# Substitutions in a minibinder against molybdopterin-guanine dinucleotide biosynthesis protein B

The target was molybdopterin-guanine dinucleotide biosynthesis protein B from Archaeoglobi.

Target sequence: MIILSIVGSSGSGKTTLIEKLVPELAKMGYRVAVVKHAHKGFEVDVKGKDSQRIFDAGADVAVVSEEKVAIFRRISLQDILKLFQDYDIVLLEGFSKLHFPKIALDNREYENVVFRYNGNFEDVLSFITSLLKSDSRGKT

Starting minibinder sequence: MTAEEKMEMLVRDMERMAKKQGTEGGEEALEIVKRLMKSIVKSDDEPWDKHFALRQGFQIFQAMLERDQ

Co-folded model of the target and the binder:
Amino acid sequence: MIILSIVGSSGSGKTTLIEKLVPELAKMGYRVAVVKHAHKGFEVDVKGKDSQRIFDAGADVAVVSEEKVAIFRRISLQDILKLFQDYDIVLLEGFSKLHFPKIALDNREYENVVFRYNGNFEDVLSFITSLLKSDSRGKT
Amino acid sequence: MTAEEKMEMLVRDMERMAKKQGTEGGEEALEIVKRLMKSIVKSDDEPWDKHFALRQGFQIFQAMLERDQ
Repeated sequence: MIILSIVGSSGSGKTTLIEKLVPELAKMGYRVAVVKHAHKGFEVDVKGKDSQRIFDAGADVAVVSEEKVAIFRRISLQDILKLFQDYDIVLLEGFSKLHFPKIALDNREYENVVFRYNGNFEDVLSFITSLLKSDSRGKT
Repeated sequence: MTAEEKMEMLVRDMERMAKKQGTEGGEEALEIVKRLMKSIVKSDDEPWDKHFALRQGFQIFQAMLERDQ
């Protein structure tokens, strides 16, 4: 499992880059997970009514549709990374204070920046895929 | 082999590769990845296997050298 943080200021294009990376990596046969740091919290439901109220009451909650499931749980980043351990890559959106290797979308200082994205999508995709190819060489 | 011993072996290999590259970009890559590897070894509660994470660090270094020309 490869772990990379995508970091940058608000409006730097973190989500846009991830939205471009995911389909390209999936086309190559890689299983991709994304974990977003919602610093100010978040709501899944419109206005956060029923599922948020039940979660606030202390339950774990699952919201189920034909297309997808949302699960509300009080668990850590470590727990989520363990759930994704069979994935090829986990992209962290944010978490800039942690020690994971980072792709930076701006010129700010972060710990362990290994790639500064300058808008060349093919360059960052090539960088990521070189890491994934090395990880899969363990068979043969 | 300990994670520290693995890091020391990988650092020696990266130092040779940076010398062969002979560029400021190669030396910069070496310093970045050495810092990353030290942070991996120093981590107490990493859910990421340290030997695997160090190997990822080495692959990052190789990719950085490829981009350096």

All structures and binding effects reported here, however plausible, were computed rather than measured.

## Trial 1. R35E, I60T and A63S

With R35E, I60T and A63S in place, the binder was predicted to fall far short of the parent sequence, here the starting design. On the binder's helix 3, I60 had rested against target P101, V114, F127 and L131, and A63 against target F127, while R35 on helix 2 only grazed target N112. The variant could not be placed reliably on the target. Polar side chains probably suited this hydrophobic patch poorly, although the substitutions were not tested separately. None was kept.

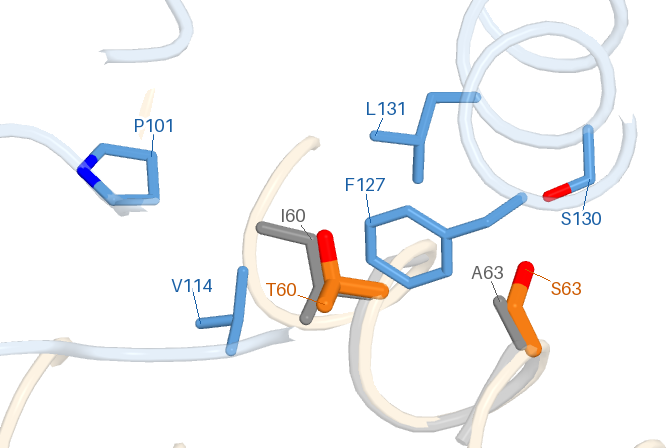
I60T and A63S, laid onto the parent's pose, with old side chains in gray, new ones in orange and target P101, V114, F127, S130 and L131 in blue. The close-ups each come from a single predicted structure, whose polar contacts are dashed; the text follows the consensus of the predictions, so the two can differ.

## Trial 2. F52N

The F52N variant showed greatly improved predicted binding and became the parent sequence. The phenylalanine, on helix 3, had lain against target M1, I2 and D135, whereas the asparagine made no persistent contact. Elsewhere, binder E66 gained a hydrogen bond to target S130, and binder W48 left target I3. These contacts did not readily explain so large a gain; the bulky ring may have hindered the helix from settling beside the target's N-terminus.

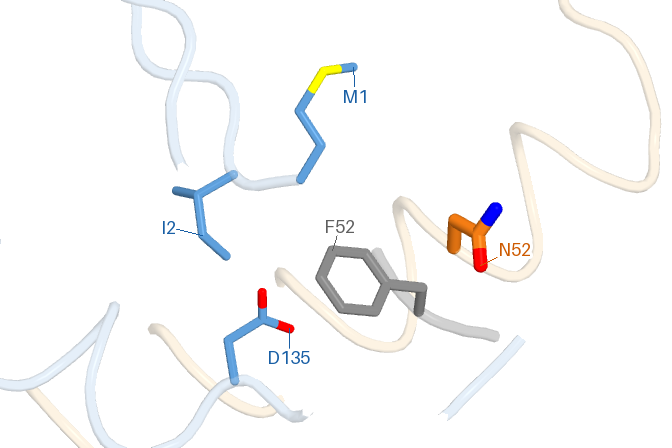
F52N beside target M1, I2 and D135.

## Trial 3. A53L

As a result of A53L, predicted affinity was neither gained nor lost. The alanine on helix 3 had no lasting contact, while the leucine reached target I3 and F100. Binder E46 gained a salt bridge to target K82 and binder W48 met target Q85, but the hydrogen bonds from binder Q59 and E66 to target D135 and S130 disappeared. Gains and losses may have cancelled, and the parent sequence was retained.

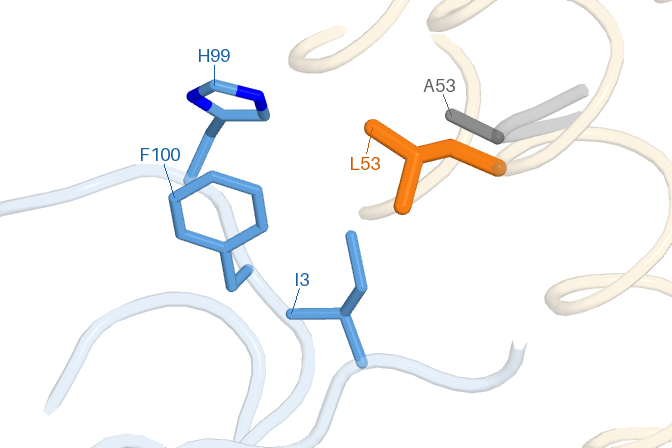
A53L with target I3, H99 and F100.

## Trial 4. S43R, Q62I and A63R

In the model, S43R, Q62I and A63R seemed to hurt binding severely and were not adopted. The binder's loop residue R43 added a hydrogen bond to target H99, and Q62I removed a marginal contact with target S134. Binder R63 stayed against target F127 and formed hydrogen bonds to S130 and S134, but binder Q56 and Q59 lost theirs to target I3 and D135. Accommodating a long, charged side chain at position 63 may have disturbed helix 3, though its effect was not isolated.

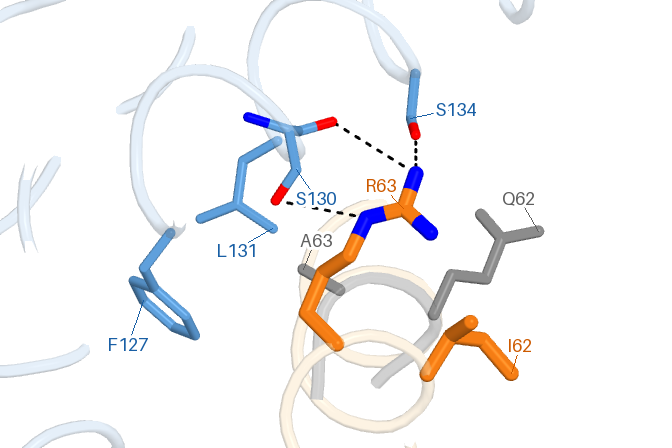
A63R and Q62I near target F127, S130, L131 and S134.

## Trial 5. R67L

With R67L in place, the binder was predicted to underperform the parent sequence, which was retained. The arginine, near the end of helix 3, had lain along target F115 and F127 and formed a salt bridge with D123. Leucine preserved the contacts with both rings but could not pair with the aspartate, which probably accounted for the decline.

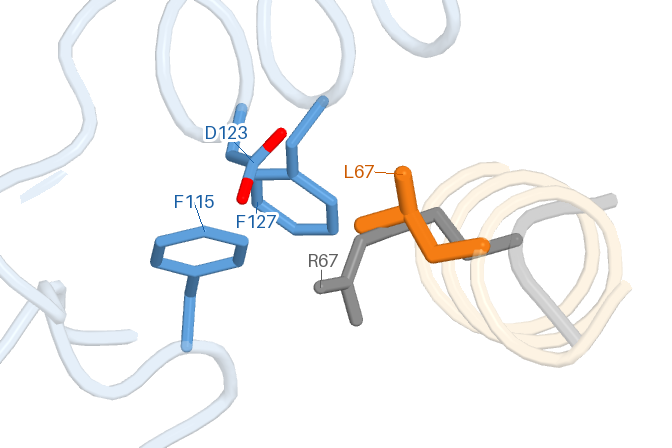
R67L with target F115, D123 and F127.

## Trial 6. I32R, R35M and I40V

The variant carrying I32R, R35M and I40V on helix 2 showed reduced predicted binding and was set aside. Binder position 32 exchanged nonpolar contact with target V114 for a hydrogen bond to the backbone of V113. Positions 35 and 40 remained at the fringes of target N112 and H99, respectively. A charge beside a hydrophobic surface was one plausible cost, but all three substitutions could have contributed.

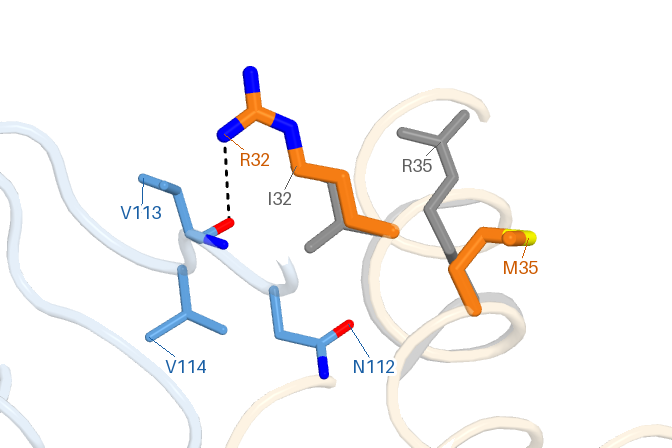
I32R and R35M beside target N112, V113 and V114.

## Trial 7. D45E, R55G and E66D

As a result of D45E, R55G and E66D, predicted affinity was lost, and the parent sequence stood. Each removed a polar interaction: the hydrogen bond from binder loop residue D45 to target H99, the salt bridge from binder R55 to target D135, and the hydrogen bond from binder E66 to target S130. Such bonds depend on reach as well as charge, and glycine may also have weakened helix 3. The individual costs could not be separated.

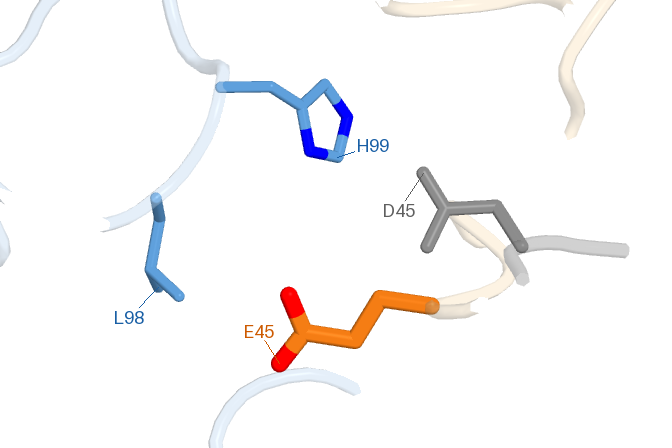
D45E near target L98 and H99, with the parent binder laid onto the variant's pose.

## Trial 8. R35L, L36N and S39Y

In the prediction, R35L, L36N and S39Y appeared to hurt binding greatly and were discarded. Binder L36 on helix 2 had sat against target P101 and N112, of which the asparagine kept only N112. Binder position 39 traded its hydrogen bond to target N112 for contact with H99, and position 35 lost its faint contact with N112. Together, the substitutions probably spoiled the fit of helix 2 against these target loops.

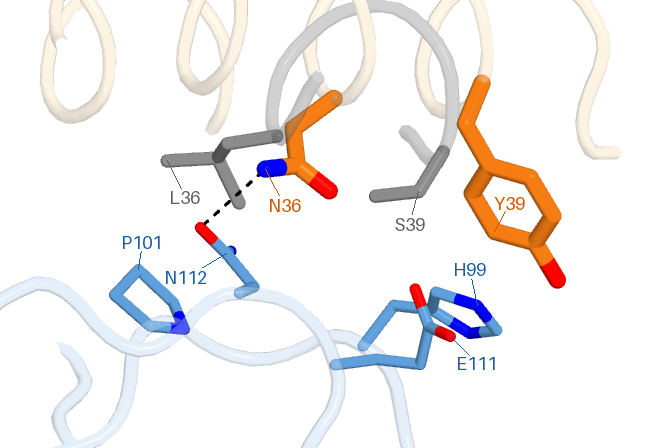
L36N and S39Y with target H99, P101, E111 and N112.

## Trial 9. L36F

With L36F in place, the binder was expected to underperform the parent sequence, so leucine was kept. The phenylalanine still touched target P101 and N112, but the hydrogen bond from the binder's backbone to N112 was lost, as was that from binder Q59 to target D135. Hydrophobicity alone seemed insufficient here, perhaps because the larger ring held the backbone away from its partner.

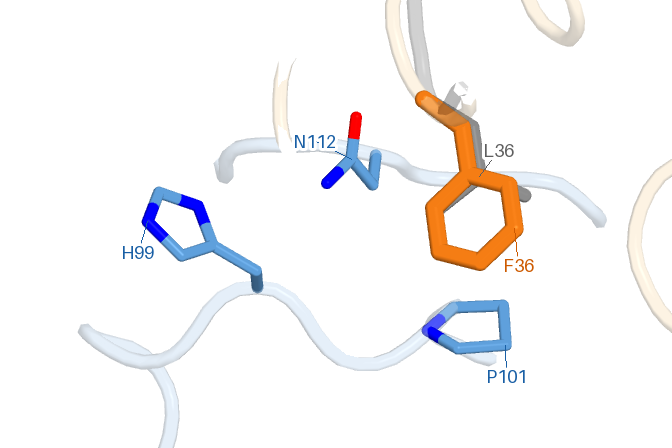
L36F beside target H99, P101 and N112.

## Trial 10. L36A, R55E and R67N

The L36A, R55E and R67N variant showed sharply reduced predicted binding and was not carried forward. No dependable arrangement of the complex emerged, so only the former contacts could be interpreted. Alanine offered less surface to target P101 and N112, glutamate put a like charge where binder R55 had paired with target D135, and asparagine could not replace the salt bridge to target D123. Any of these may have contributed.

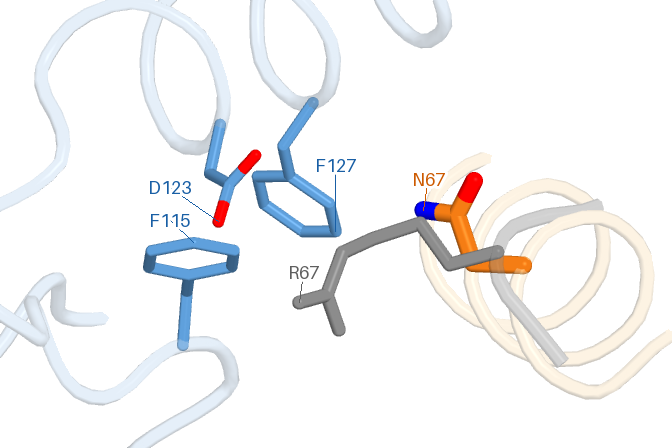
R67N with target F115, D123 and F127.

## Trial 11. R67K

As a result of R67K, much predicted affinity was lost, and arginine was retained. Despite its positive charge, the lysine formed no salt bridge with target D123, left F127 and only brushed F115. Leucine, which had kept contact with both rings, had cost less. The comparison suggested that arginine served both as a charged partner and as a broad packing surface.

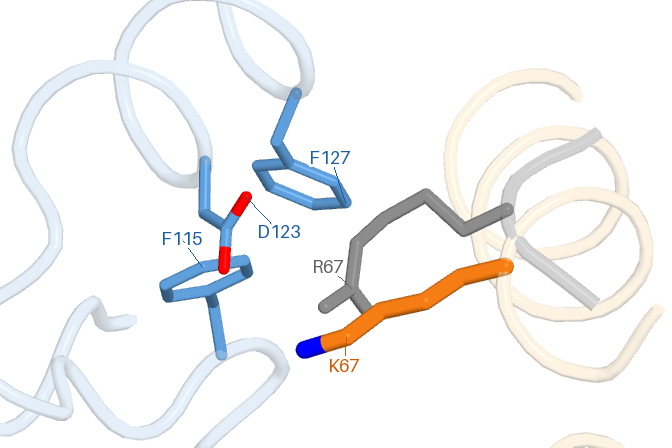
R67K with target F115, D123 and F127.

## Trial 12. S39Y

Modelled alone, S39Y seemed to hurt binding severely and was not kept. The serine's hydrogen bond to target N112 again gave way to contact with H99. The binder also shifted, gaining some contacts with target N112 and L81 while its Q56 and Q59 lost hydrogen bonds to target I3 and D135. Tyrosine was probably too large for this site and may have accounted for much of the loss in trial 8.

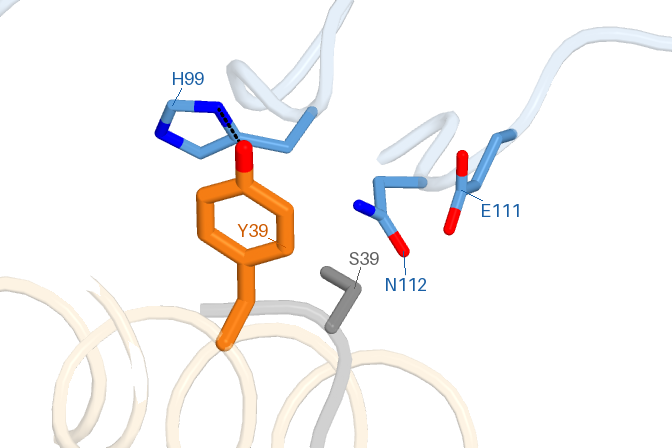
S39Y near target H99, E111 and N112.

## Trial 13. A63V

With A63V in place, the binder was predicted to outperform the parent sequence, and it became the new parent. Alanine had touched only target F127, whereas valine also reached S130 and L131. The gain came even though binder E66 lost its hydrogen bond to target S130 and binder R67 left target F115. A modestly larger nonpolar group apparently filled available space, consistent with the poor results for the combinations that placed serine or arginine here.

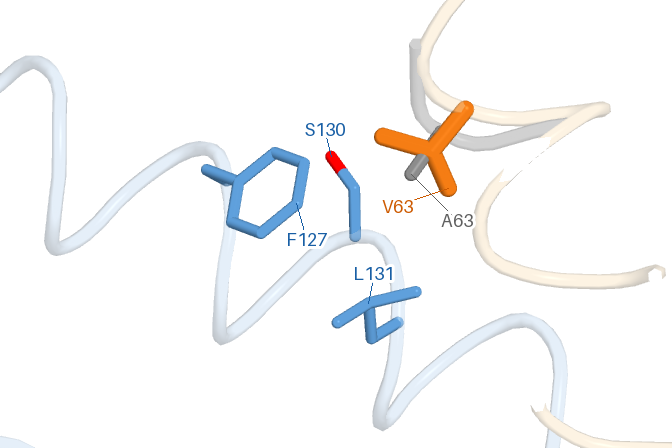
A63V with target F127, S130 and L131.

## Trial 14. A53L, Q56N and Q59I

The A53L, Q56N and Q59I variant showed improved predicted binding and became the parent sequence. Binder L53 again met target I3 and F100, while the shorter N56 preserved the hydrogen bonds to the backbone of target M1 and I3. Binder position 59 gave up a hydrogen bond to the backbone of target S134 and now lay against I2, L131 and D135. Binder N52 also gained a hydrogen bond to the backbone of target M1. Added hydrophobic burial was a likely cause. A53L alone had been neutral in an earlier parent, which pointed to the other substitutions or to their combination.

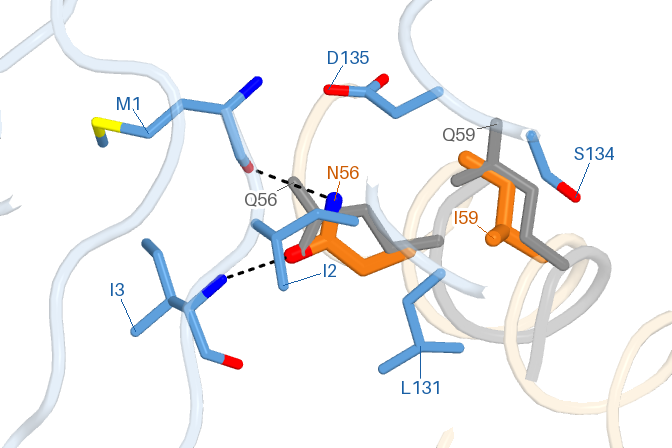
Q59I and Q56N among target M1, I2, I3, L131, S134 and D135.

## Trial 15. I32M, N52K and N56M

As a result of I32M, N52K and N56M, computed affinity fell, and the parent sequence was retained. Binder M32 rested on target V114, and binder M56 on target I2, I3 and P101. However, the hydrogen bonds from the two asparagines to the target's N-terminal backbone vanished, and binder K52 merely skimmed target Q85. Binder L53 and I59 also lost contact with target I3 and I2, respectively. The new packing apparently could not compensate for these losses.

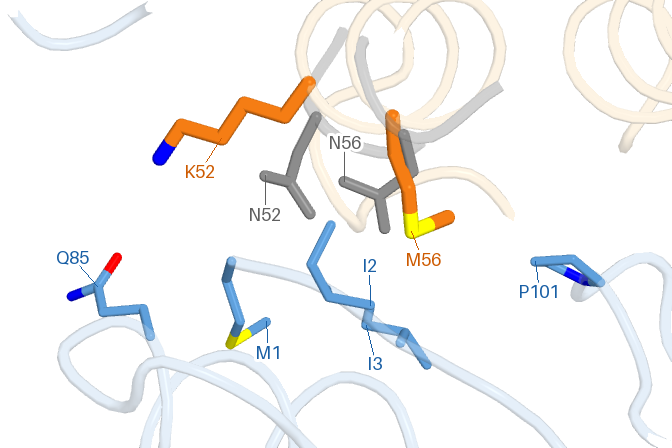
N56M and N52K with target M1, I2, I3, Q85 and P101.

## Trial 16. I32M

On its own, I32M seemed neutral for predicted binding and was not adopted. Isoleucine had scarcely reached target V113 and V114, and methionine made fuller contact with V114 without evident benefit. This implicated N52K, N56M or both in the preceding loss.

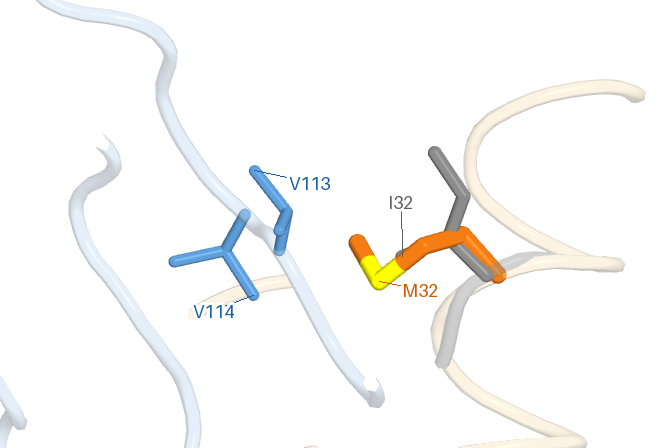
I32M beside target V113 and V114.

## Trial 17. N52L

With N52L in place, the binder was predicted to match the parent sequence, which was kept. Leucine replaced the hydrogen bond to the backbone of target M1 with packing against that residue, and binder Q62 gained a hydrogen bond to target S134. Position 52 therefore did not appear to require polarity, and the benefit of F52N more likely came from removing the ring.

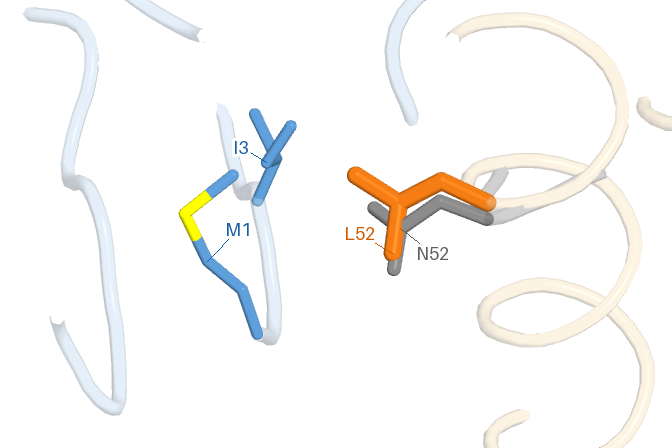
N52L near target M1 and I3.

## Trial 18. S43Q

The S43Q variant showed essentially unchanged predicted binding and was not carried forward. Both side chains at this loop position lay against target H99, and the loss of a hydrogen bond from binder D45 to target Q78 had no evident cost. The loop seemed able to accommodate a longer polar residue.

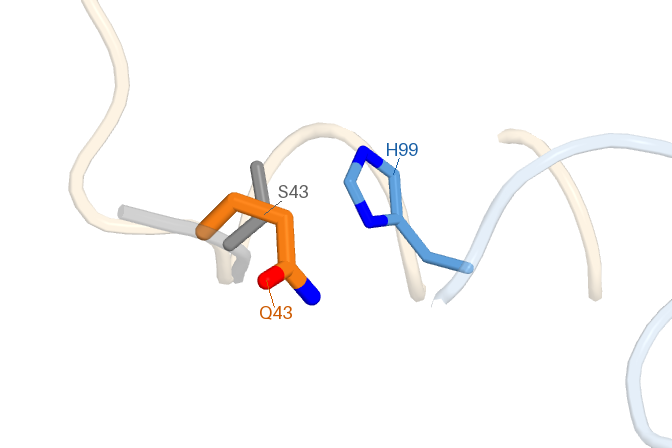
S43Q beside target H99.

## The final design and the target's preferences

The best design was that of trial 14, which carried F52N, A53L, Q56N, Q59I and A63V. Its interface was modelled with confidence, and it was predicted to bind far better than the starting design.

Final sequence: MTAEEKMEMLVRDMERMAKKQGTEGGEEALEIVKRLMKSIVKSDDEPWDKHNLLRNGFIIFQVMLERDQ

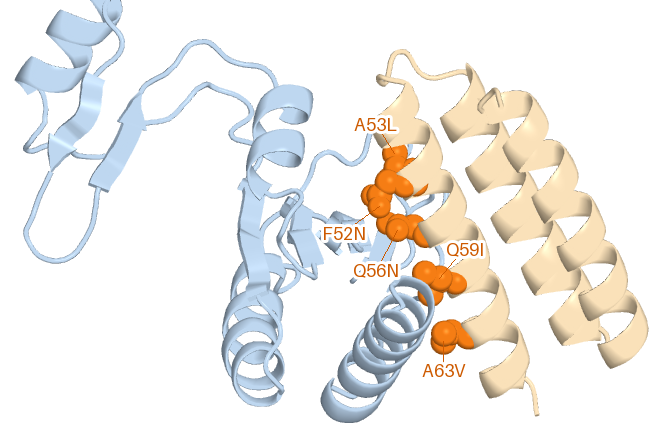
The final complex, with the target in pale blue, the binder in pale orange and the side chains that differ from the start as orange spheres.

The predictions favored an aliphatic face on the binder's helix 3, with I59, I60 and V63 covering target I2, P101, V114, F127 and L131. Polar interactions flanked this face: an amide at binder position 56 bonded to the target's N-terminal backbone, and arginine at 67 paired with target D123 while resting on F127. Binder D45 and R55, facing target H99 and D135, were supported only by combined substitutions. On helix 2, the predictions preferred leucine at 36 against target P101 and N112, and a small hydrogen-bonding serine at 39 beside N112.

Methionine at binder position 32, glutamine at 43 and leucine at 52 were tolerated. The predictions disfavored aromatic rings at 36, 39 and 52, lysine or leucine at 67 and, on the weaker evidence of combinations, polar or charged residues at 60 and 63 and loss of the amide at 56.